Scientist: The target is a metal-binding protein with this sequence: MKKEELVHLHLLLAQLKKYCEENELSCNFAKYNELGISPFQVHRSKEEHKQAVFVLGTELASLMVRSNNHLVSTR

The starting design is a minibinder of 89 residues: SPEEEAFDALLIVLLMNFVKEFEKIISLVEAEIKLSKMSSKRRKKLKKGVKKLKKILKKLKKKLKKLAKQLPPSAIADGKKEIAKRANQ

Modelled complex:
Amino acid sequence: MKKEELVHLHLLLAQLKKYCEENELSCNFAKYNELGISPFQVHRSKEEHKQAVFVLGTELASLMVRSNNHLVSTR
Amino acid sequence: SPEEEAFDALLIVLLMNFVKEFEKIISLVEAEIKLSKMSSKRRKKLKKGVKKLKKILKKLKKKLKKLAKQLPPSAIADGKKEIAKRANQ
Repeated sequence: MKKEELVHLHLLLAQLKKYCEENELSCNFAKYNELGISPFQVHRSKEEHKQAVFVLGTELASLMVRSNNHLVSTR
Repeated sequence: SPEEEAFDALLIVLLMNFVKEFEKIISLVEAEIKLSKMSSKRRKKLKKGVKKLKKILKKLKKKLKKLAKQLPPSAIADGKKEIAKRANQ
């Protein structure tokens, strides 16, 4: 994958993360947050964005498995 | 490199499976919005959120399909096997 393609994936996943946080879903993005890598850090390498995409994607996937009835807050 | 392609395929398959699960959850949420008793204000907020989420997922799904086509079919198949193997742990 090209760096531009990874940055676009990273941005889309970051938008999903924002949605989950704004709706107070049972979010655990600790591993992603500890990386300190965001899609807007254009100076980061291709490999850094790839790592961020993998970690964030994995945490989002874990959330979806656990949150079938809780994705949309009923509270 | 073959190793880079294998990792990229694994990442793409992981994200494609995530999109499938998320789409299922969105369908359940849409059914809940229609059937559930809730305030007009809450219903509007949920509909707006669902619309925004569907837009993001559509872009992500389209991008993932395009990226998958750029990889060897064997790499994608191996990625699917690896993801299925991890799910059975």

What does the site look like?

Colleague: It is mostly helical, with a hydrophobic face that includes target L9, L12, L13, L16, F54 and M64. Binder helix 1 lays nonpolar side chains along it, while its E4 and D8 form salt bridges to target lysines. Helix 2 covers the target from M1 to Y19, largely with leucines. All structures and binding effects here come from computation, not from experiment.

Scientist: With the start as our working design, what does Q70R do?

Colleague: Predicted binding is unchanged. Binder Q70, in helix 2, only grazes target E5, whereas arginine forms a salt bridge with it. Elsewhere, binder V29 and R42 gain contacts and binder F22 loses target L16. The new bridge may do little more than repay the cost of taking its charges out of water. We keep Q70.

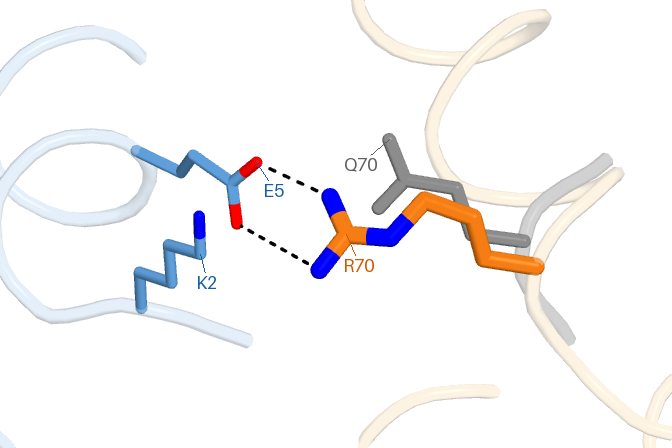
Q70R is shown near target K2 and E5, with the old side chain in gray, the new one in orange and target residues in blue. Each close-up shows one of several predicted models, with close polar atoms joined by dashes; the text goes by what most predictions agree on, which may be fewer bonds.

Scientist: What about L60K?

Colleague: It is predicted to destabilize the complex severely. Binder L60, in helix 2, rests against target L12. With lysine there is no reliably predicted arrangement of the complex, so its contacts can't be described. A charge is probably costly among the target's leucines, and L60 stays.

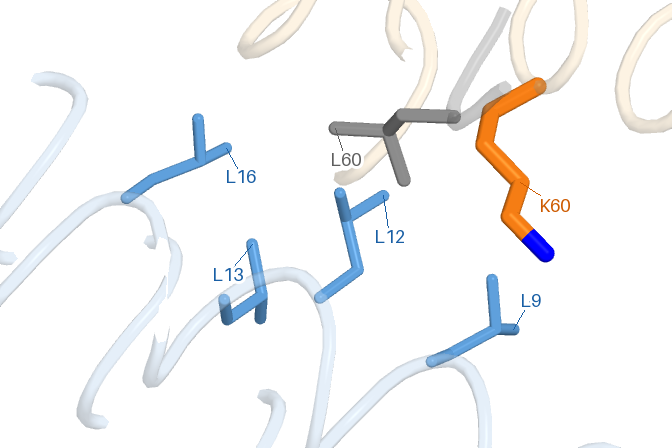
Binder edit L60K is shown with target L9, L12, L13 and L16.

Scientist: How does I25L compare?

Colleague: It performs about the same in silico. In helix 1, binder I25 touches target M64, N68 and L71, while leucine keeps only M64. That suggests the other contacts add little in this design. The edit is not carried forward.

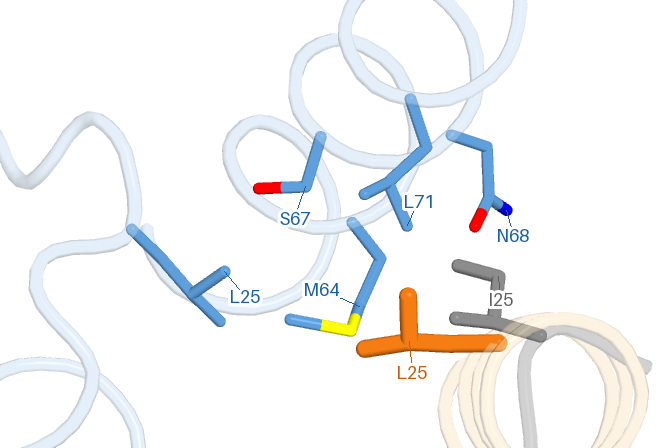
Binder edit I25L is shown with target L25, M64, S67, N68 and L71.

Scientist: And K81S?

Colleague: Predicted binding stays where it was. Binder position 81 lies in helix 3, and neither lysine nor serine makes a lasting contact with the target, which likely explains the indifference. We keep K81.

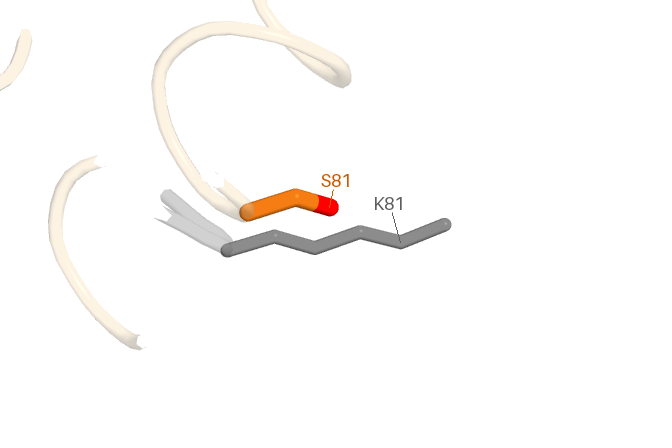
K81S is shown with no target residue close enough to draw.

Scientist: What happens with E21Q?

Colleague: The design ties with the working design in silico. Binder E21, in helix 1, brushes target M64, and glutamine brushes both A61 and M64. Binder R42 also comes to rest on target R75. With such light contact, the charge at position 21 seems to matter little here, and E21 remains.

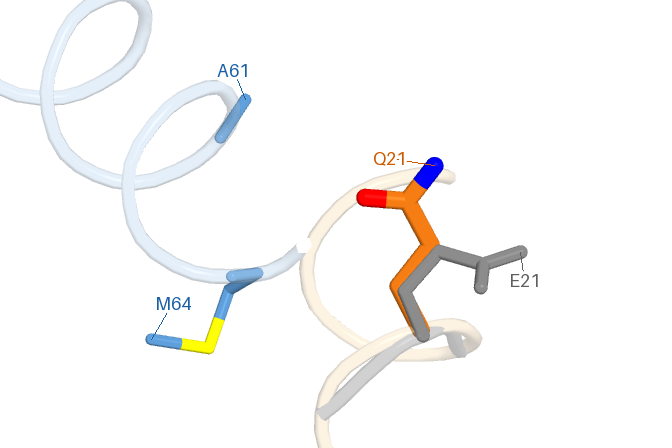
E21Q is shown beside target A61 and M64.

Scientist: What does D8P do?

Colleague: Predicted binding is greatly reduced. Binder D8, in helix 1, lies against target M1, hydrogen-bonds to its backbone and forms a salt bridge with target K50. Proline holds no steady contact. Among other shifts, binder E4 loses its bridge to target K46, though binder L15 and L60 gain some packing. Losing a polar anchor is a likely cause, and proline may also distort the helix, since it lacks a backbone amide hydrogen. D8 stays.

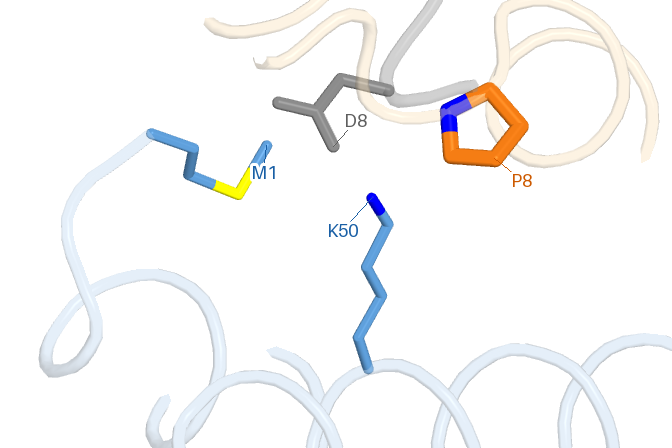
D8P is shown with target M1 and K50.

Scientist: How about L11I?

Colleague: It outperforms the working design in silico. Binder L11, in helix 1, sits against target V53 and F54. Isoleucine keeps F54 and exchanges V53 for M1 and K50, while binder F22 loses target L16. Isoleucine is the same size as leucine but branches nearer the backbone, a shape that may fit better against the residues binder D8 also holds. L11I enters the working design.

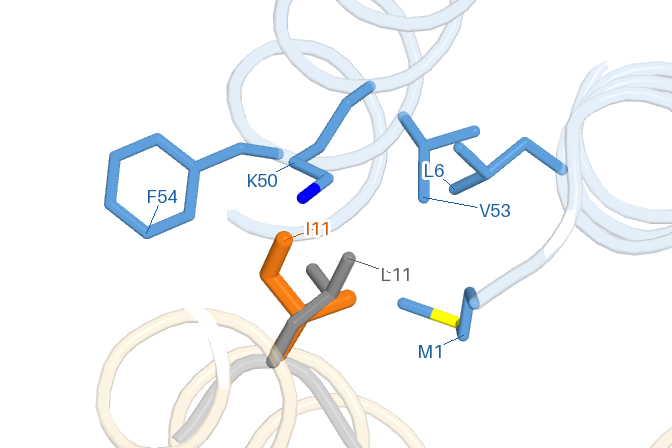
L11I is shown among target M1, L6, K50, V53 and F54.

Scientist: On that background, what does I25H do?

Colleague: Predicted binding is improved. Here binder I25 touches target M64 and L71. Histidine keeps M64, leaves L71, settles against target Y19 and L25, and hydrogen-bonds to Y19. Nearby, binder E21 gains packing with target V65 and a backbone hydrogen bond to target N68, and binder F18 trades target M64 for L13. Binder E4 also no longer sits close to the like-charged target E47.

A ring that can both pack and hydrogen-bond plausibly suits the tyrosine better than isoleucine or leucine does, though the surrounding shifts may contribute. The working design now carries L11I/I25H.

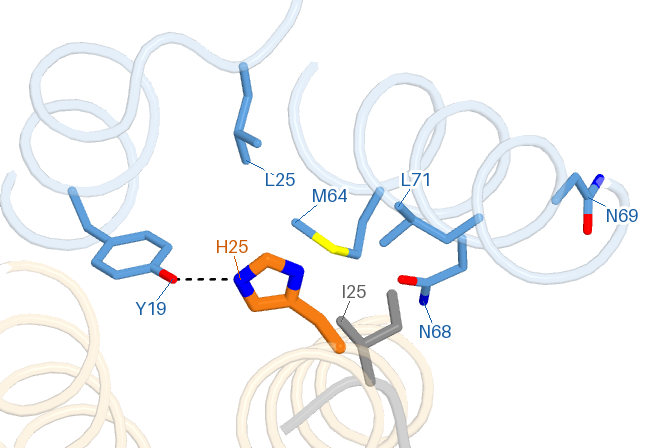
I25H is shown with target Y19, L25, M64, N68, N69 and L71.

Scientist: What is the effect of L71Y?

Colleague: Predicted binding is unchanged. Binder L71 lies in a loop without any steady target contact, and tyrosine reaches out to hydrogen-bond with the backbone of target M1. A bond from a loop may gain little if it restricts motion or merely replaces one to water. The leucine stays.

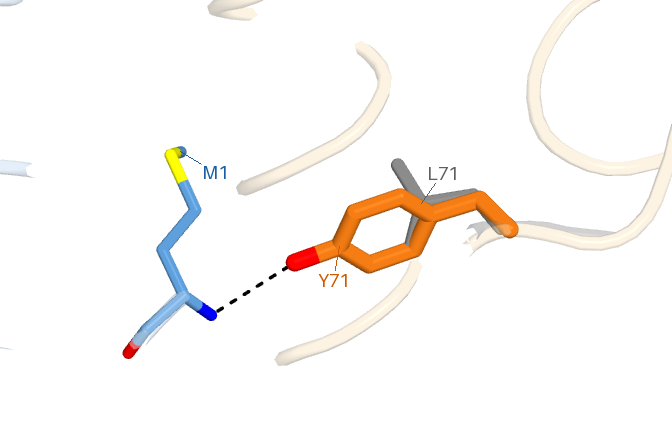
Binder edit L71Y is shown near target M1.

Scientist: And K63T?

Colleague: It is predicted to leave the complex about as stable as before. Binder K63, in helix 2, lies along target E5, H8 and L9 and hydrogen-bonds to H8. The shorter threonine reaches only L9, so the lysine's extra contacts appear dispensable. Still, the edit offers no gain, and we keep K63.

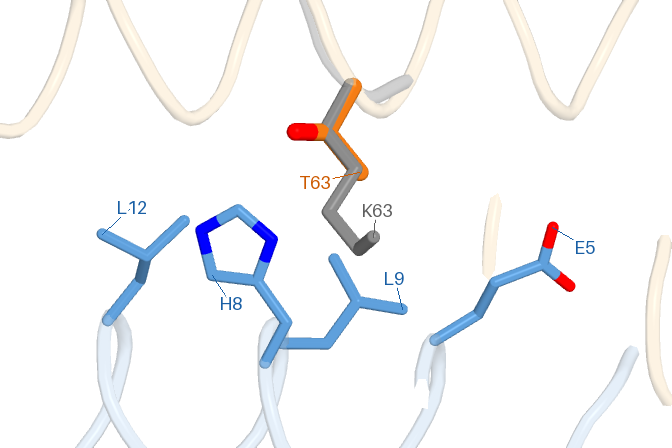
K63T is shown with target E5, H8, L9 and L12.

Scientist: What about L60W?

Colleague: It underperforms by a wide margin in silico. Binder L60 touches target L12, while tryptophan spreads over L9, L12, L13 and L16. Elsewhere, though, binder I11 loses target F54, binder I56 loses target Q15, and binder K45 loses a hydrogen bond to the backbone of target E22. The bulky ring may prop the helices apart. Together with L60K, this suggests the position needs both nonpolar character and moderate size. L60 is retained.

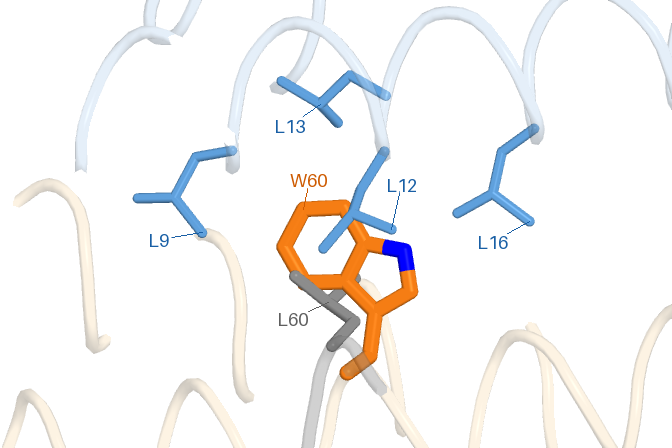
Binder edit L60W is shown against target L9, L12, L13 and L16.

Scientist: How does F18V fare?

Colleague: It is predicted to stabilize the complex. Binder F18, in helix 1, contacts target L13, L16, G57, L60 and A61. Valine keeps just G57, L60 and A61, and binder F22 now reaches target L60 too. Glycine and alanine let a neighbouring helix come close, so a compact side chain may seat better there and leave room for F22. The gain comes even though binder E4 again lies near target E47. The working design becomes L11I/F18V/I25H.

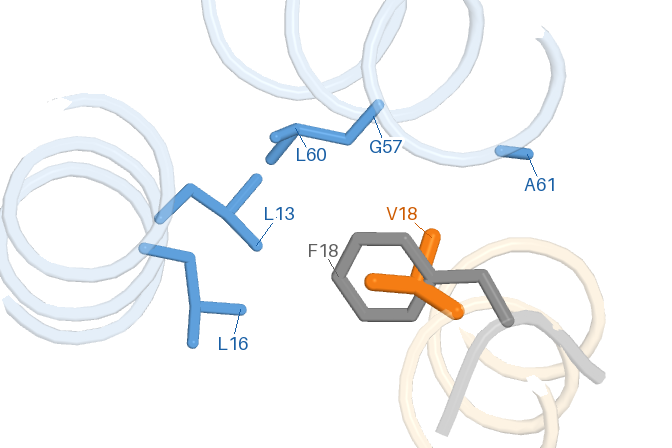
F18V is shown with target L13, L16, G57, L60 and A61.

Scientist: What does L10M do?

Colleague: It matches the working design in silico. Binder L10, in helix 1, scarcely reaches target F54. Methionine makes fuller contact with that ring, but binder I11 loses its own, so one contact may simply replace another. We keep L10.

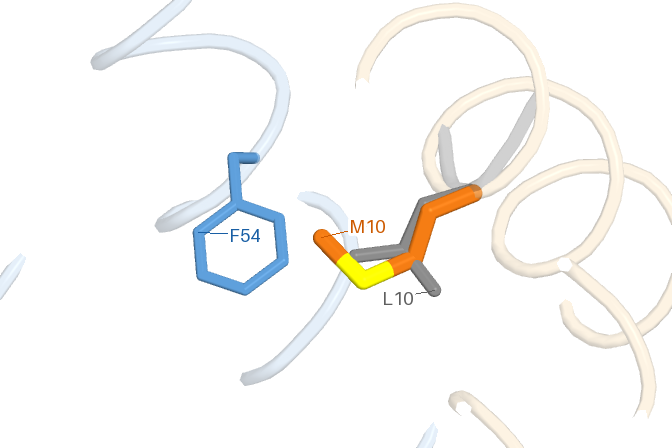
L10M is shown beside target F54.

Scientist: And L28H?

Colleague: Predicted binding is about the same. Binder L28, in helix 1, leans on target N68 and L71. Histidine retains only L71, and binder K24 also loses touch with target N68. As with I25L, packing on this part of the target seems to count for little. L28 stays.

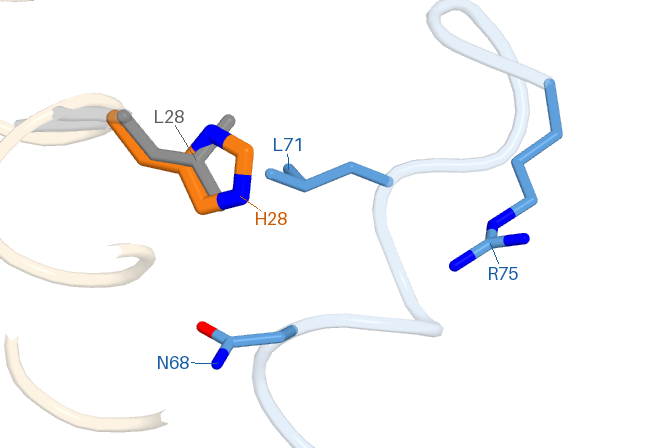
L28H is shown with target N68, L71 and R75.

Scientist: What happens with A31I?

Colleague: There is no appreciable change in predicted binding. Binder position 31 lies farther along helix 1, where neither alanine nor isoleucine steadily touches the target. The added nonpolar bulk presumably has nothing to bury itself against, and the edit is left out.

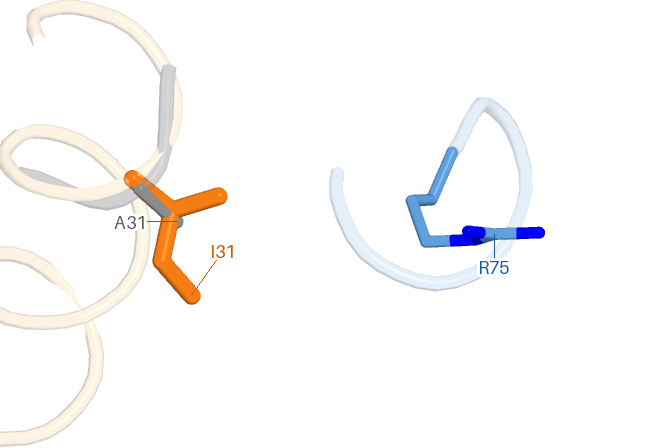
A31I is shown with target R75.

Scientist: How about K63E?

Colleague: It comes out level with the working design in silico. In this design, binder K63 touches target H8 and L9 and hydrogen-bonds to H8. Glutamate keeps only the packing with H8. Elsewhere, binder E4 is no longer near target E47, and binder K24 loses target N68. Since both threonine and a reversed charge are tolerated, the position appears permissive. K63 remains.

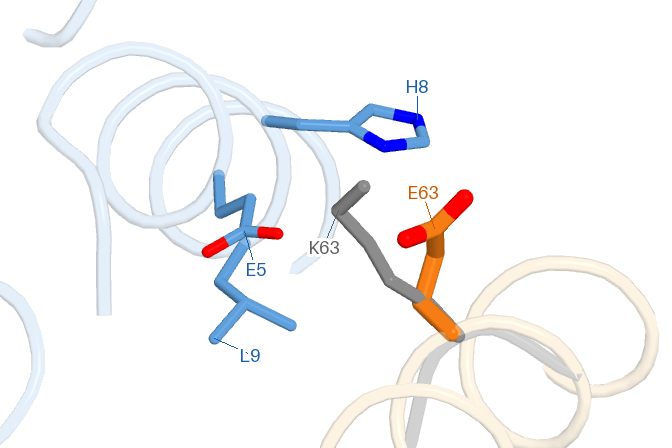
K63E is shown with target E5, H8 and L9.

Scientist: Which design ranks highest overall?

Colleague: L11I/F18V/I25H, which far outperforms the start in silico and has a confidently predicted interface. Its sequence is: SPEEEAFDALIIVLLMNVVKEFEKHISLVEAEIKLSKMSSKRRKKLKKGVKKLKKILKKLKKKLKKLAKQLPPSAIADGKKEIAKRANQ

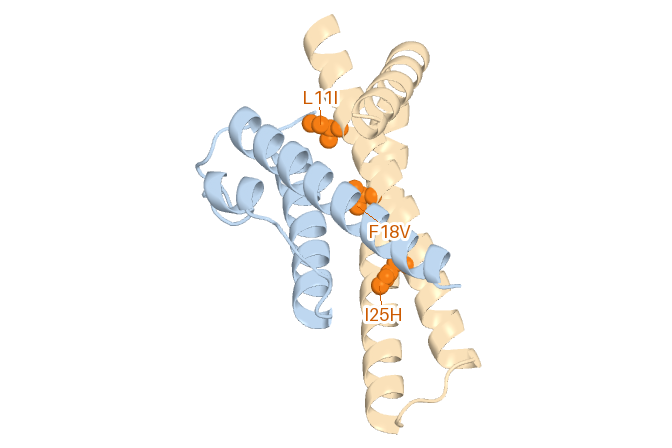
The whole final complex is shown with the target in pale blue, the binder in pale orange and the side chains of L11I/F18V/I25H as orange spheres.

Scientist: So what does this target want from a binder?

Colleague: The predictions favor two helices covering its hydrophobic face with well-fitted side chains. On binder helix 1, F7, I11 and L14 gather around target F54, V18 meets target G57, L60 and A61, and F22 reaches between target L16 and M64. Isoleucine is preferred to leucine at binder position 11, and valine to phenylalanine at 18. On helix 2, L53, I56, L60 and L67 continue the nonpolar surface, with a medium-sized hydrophobic residue favored at 60.

They also favor polar anchors on either side of that core: binder D8 against target M1 and K50, and binder H25 packing and hydrogen-bonding with target Y19.

The edits to avoid are proline at binder position 8 and lysine or a bulky ring at 60. Extra polar contacts from binder positions 70 and 71 bring no predicted gain, and the edits tried at 10, 21, 28, 31, 63 and 81 are tolerated. Overall, the predictions favor a side chain that fits its place over one that merely touches more of the target.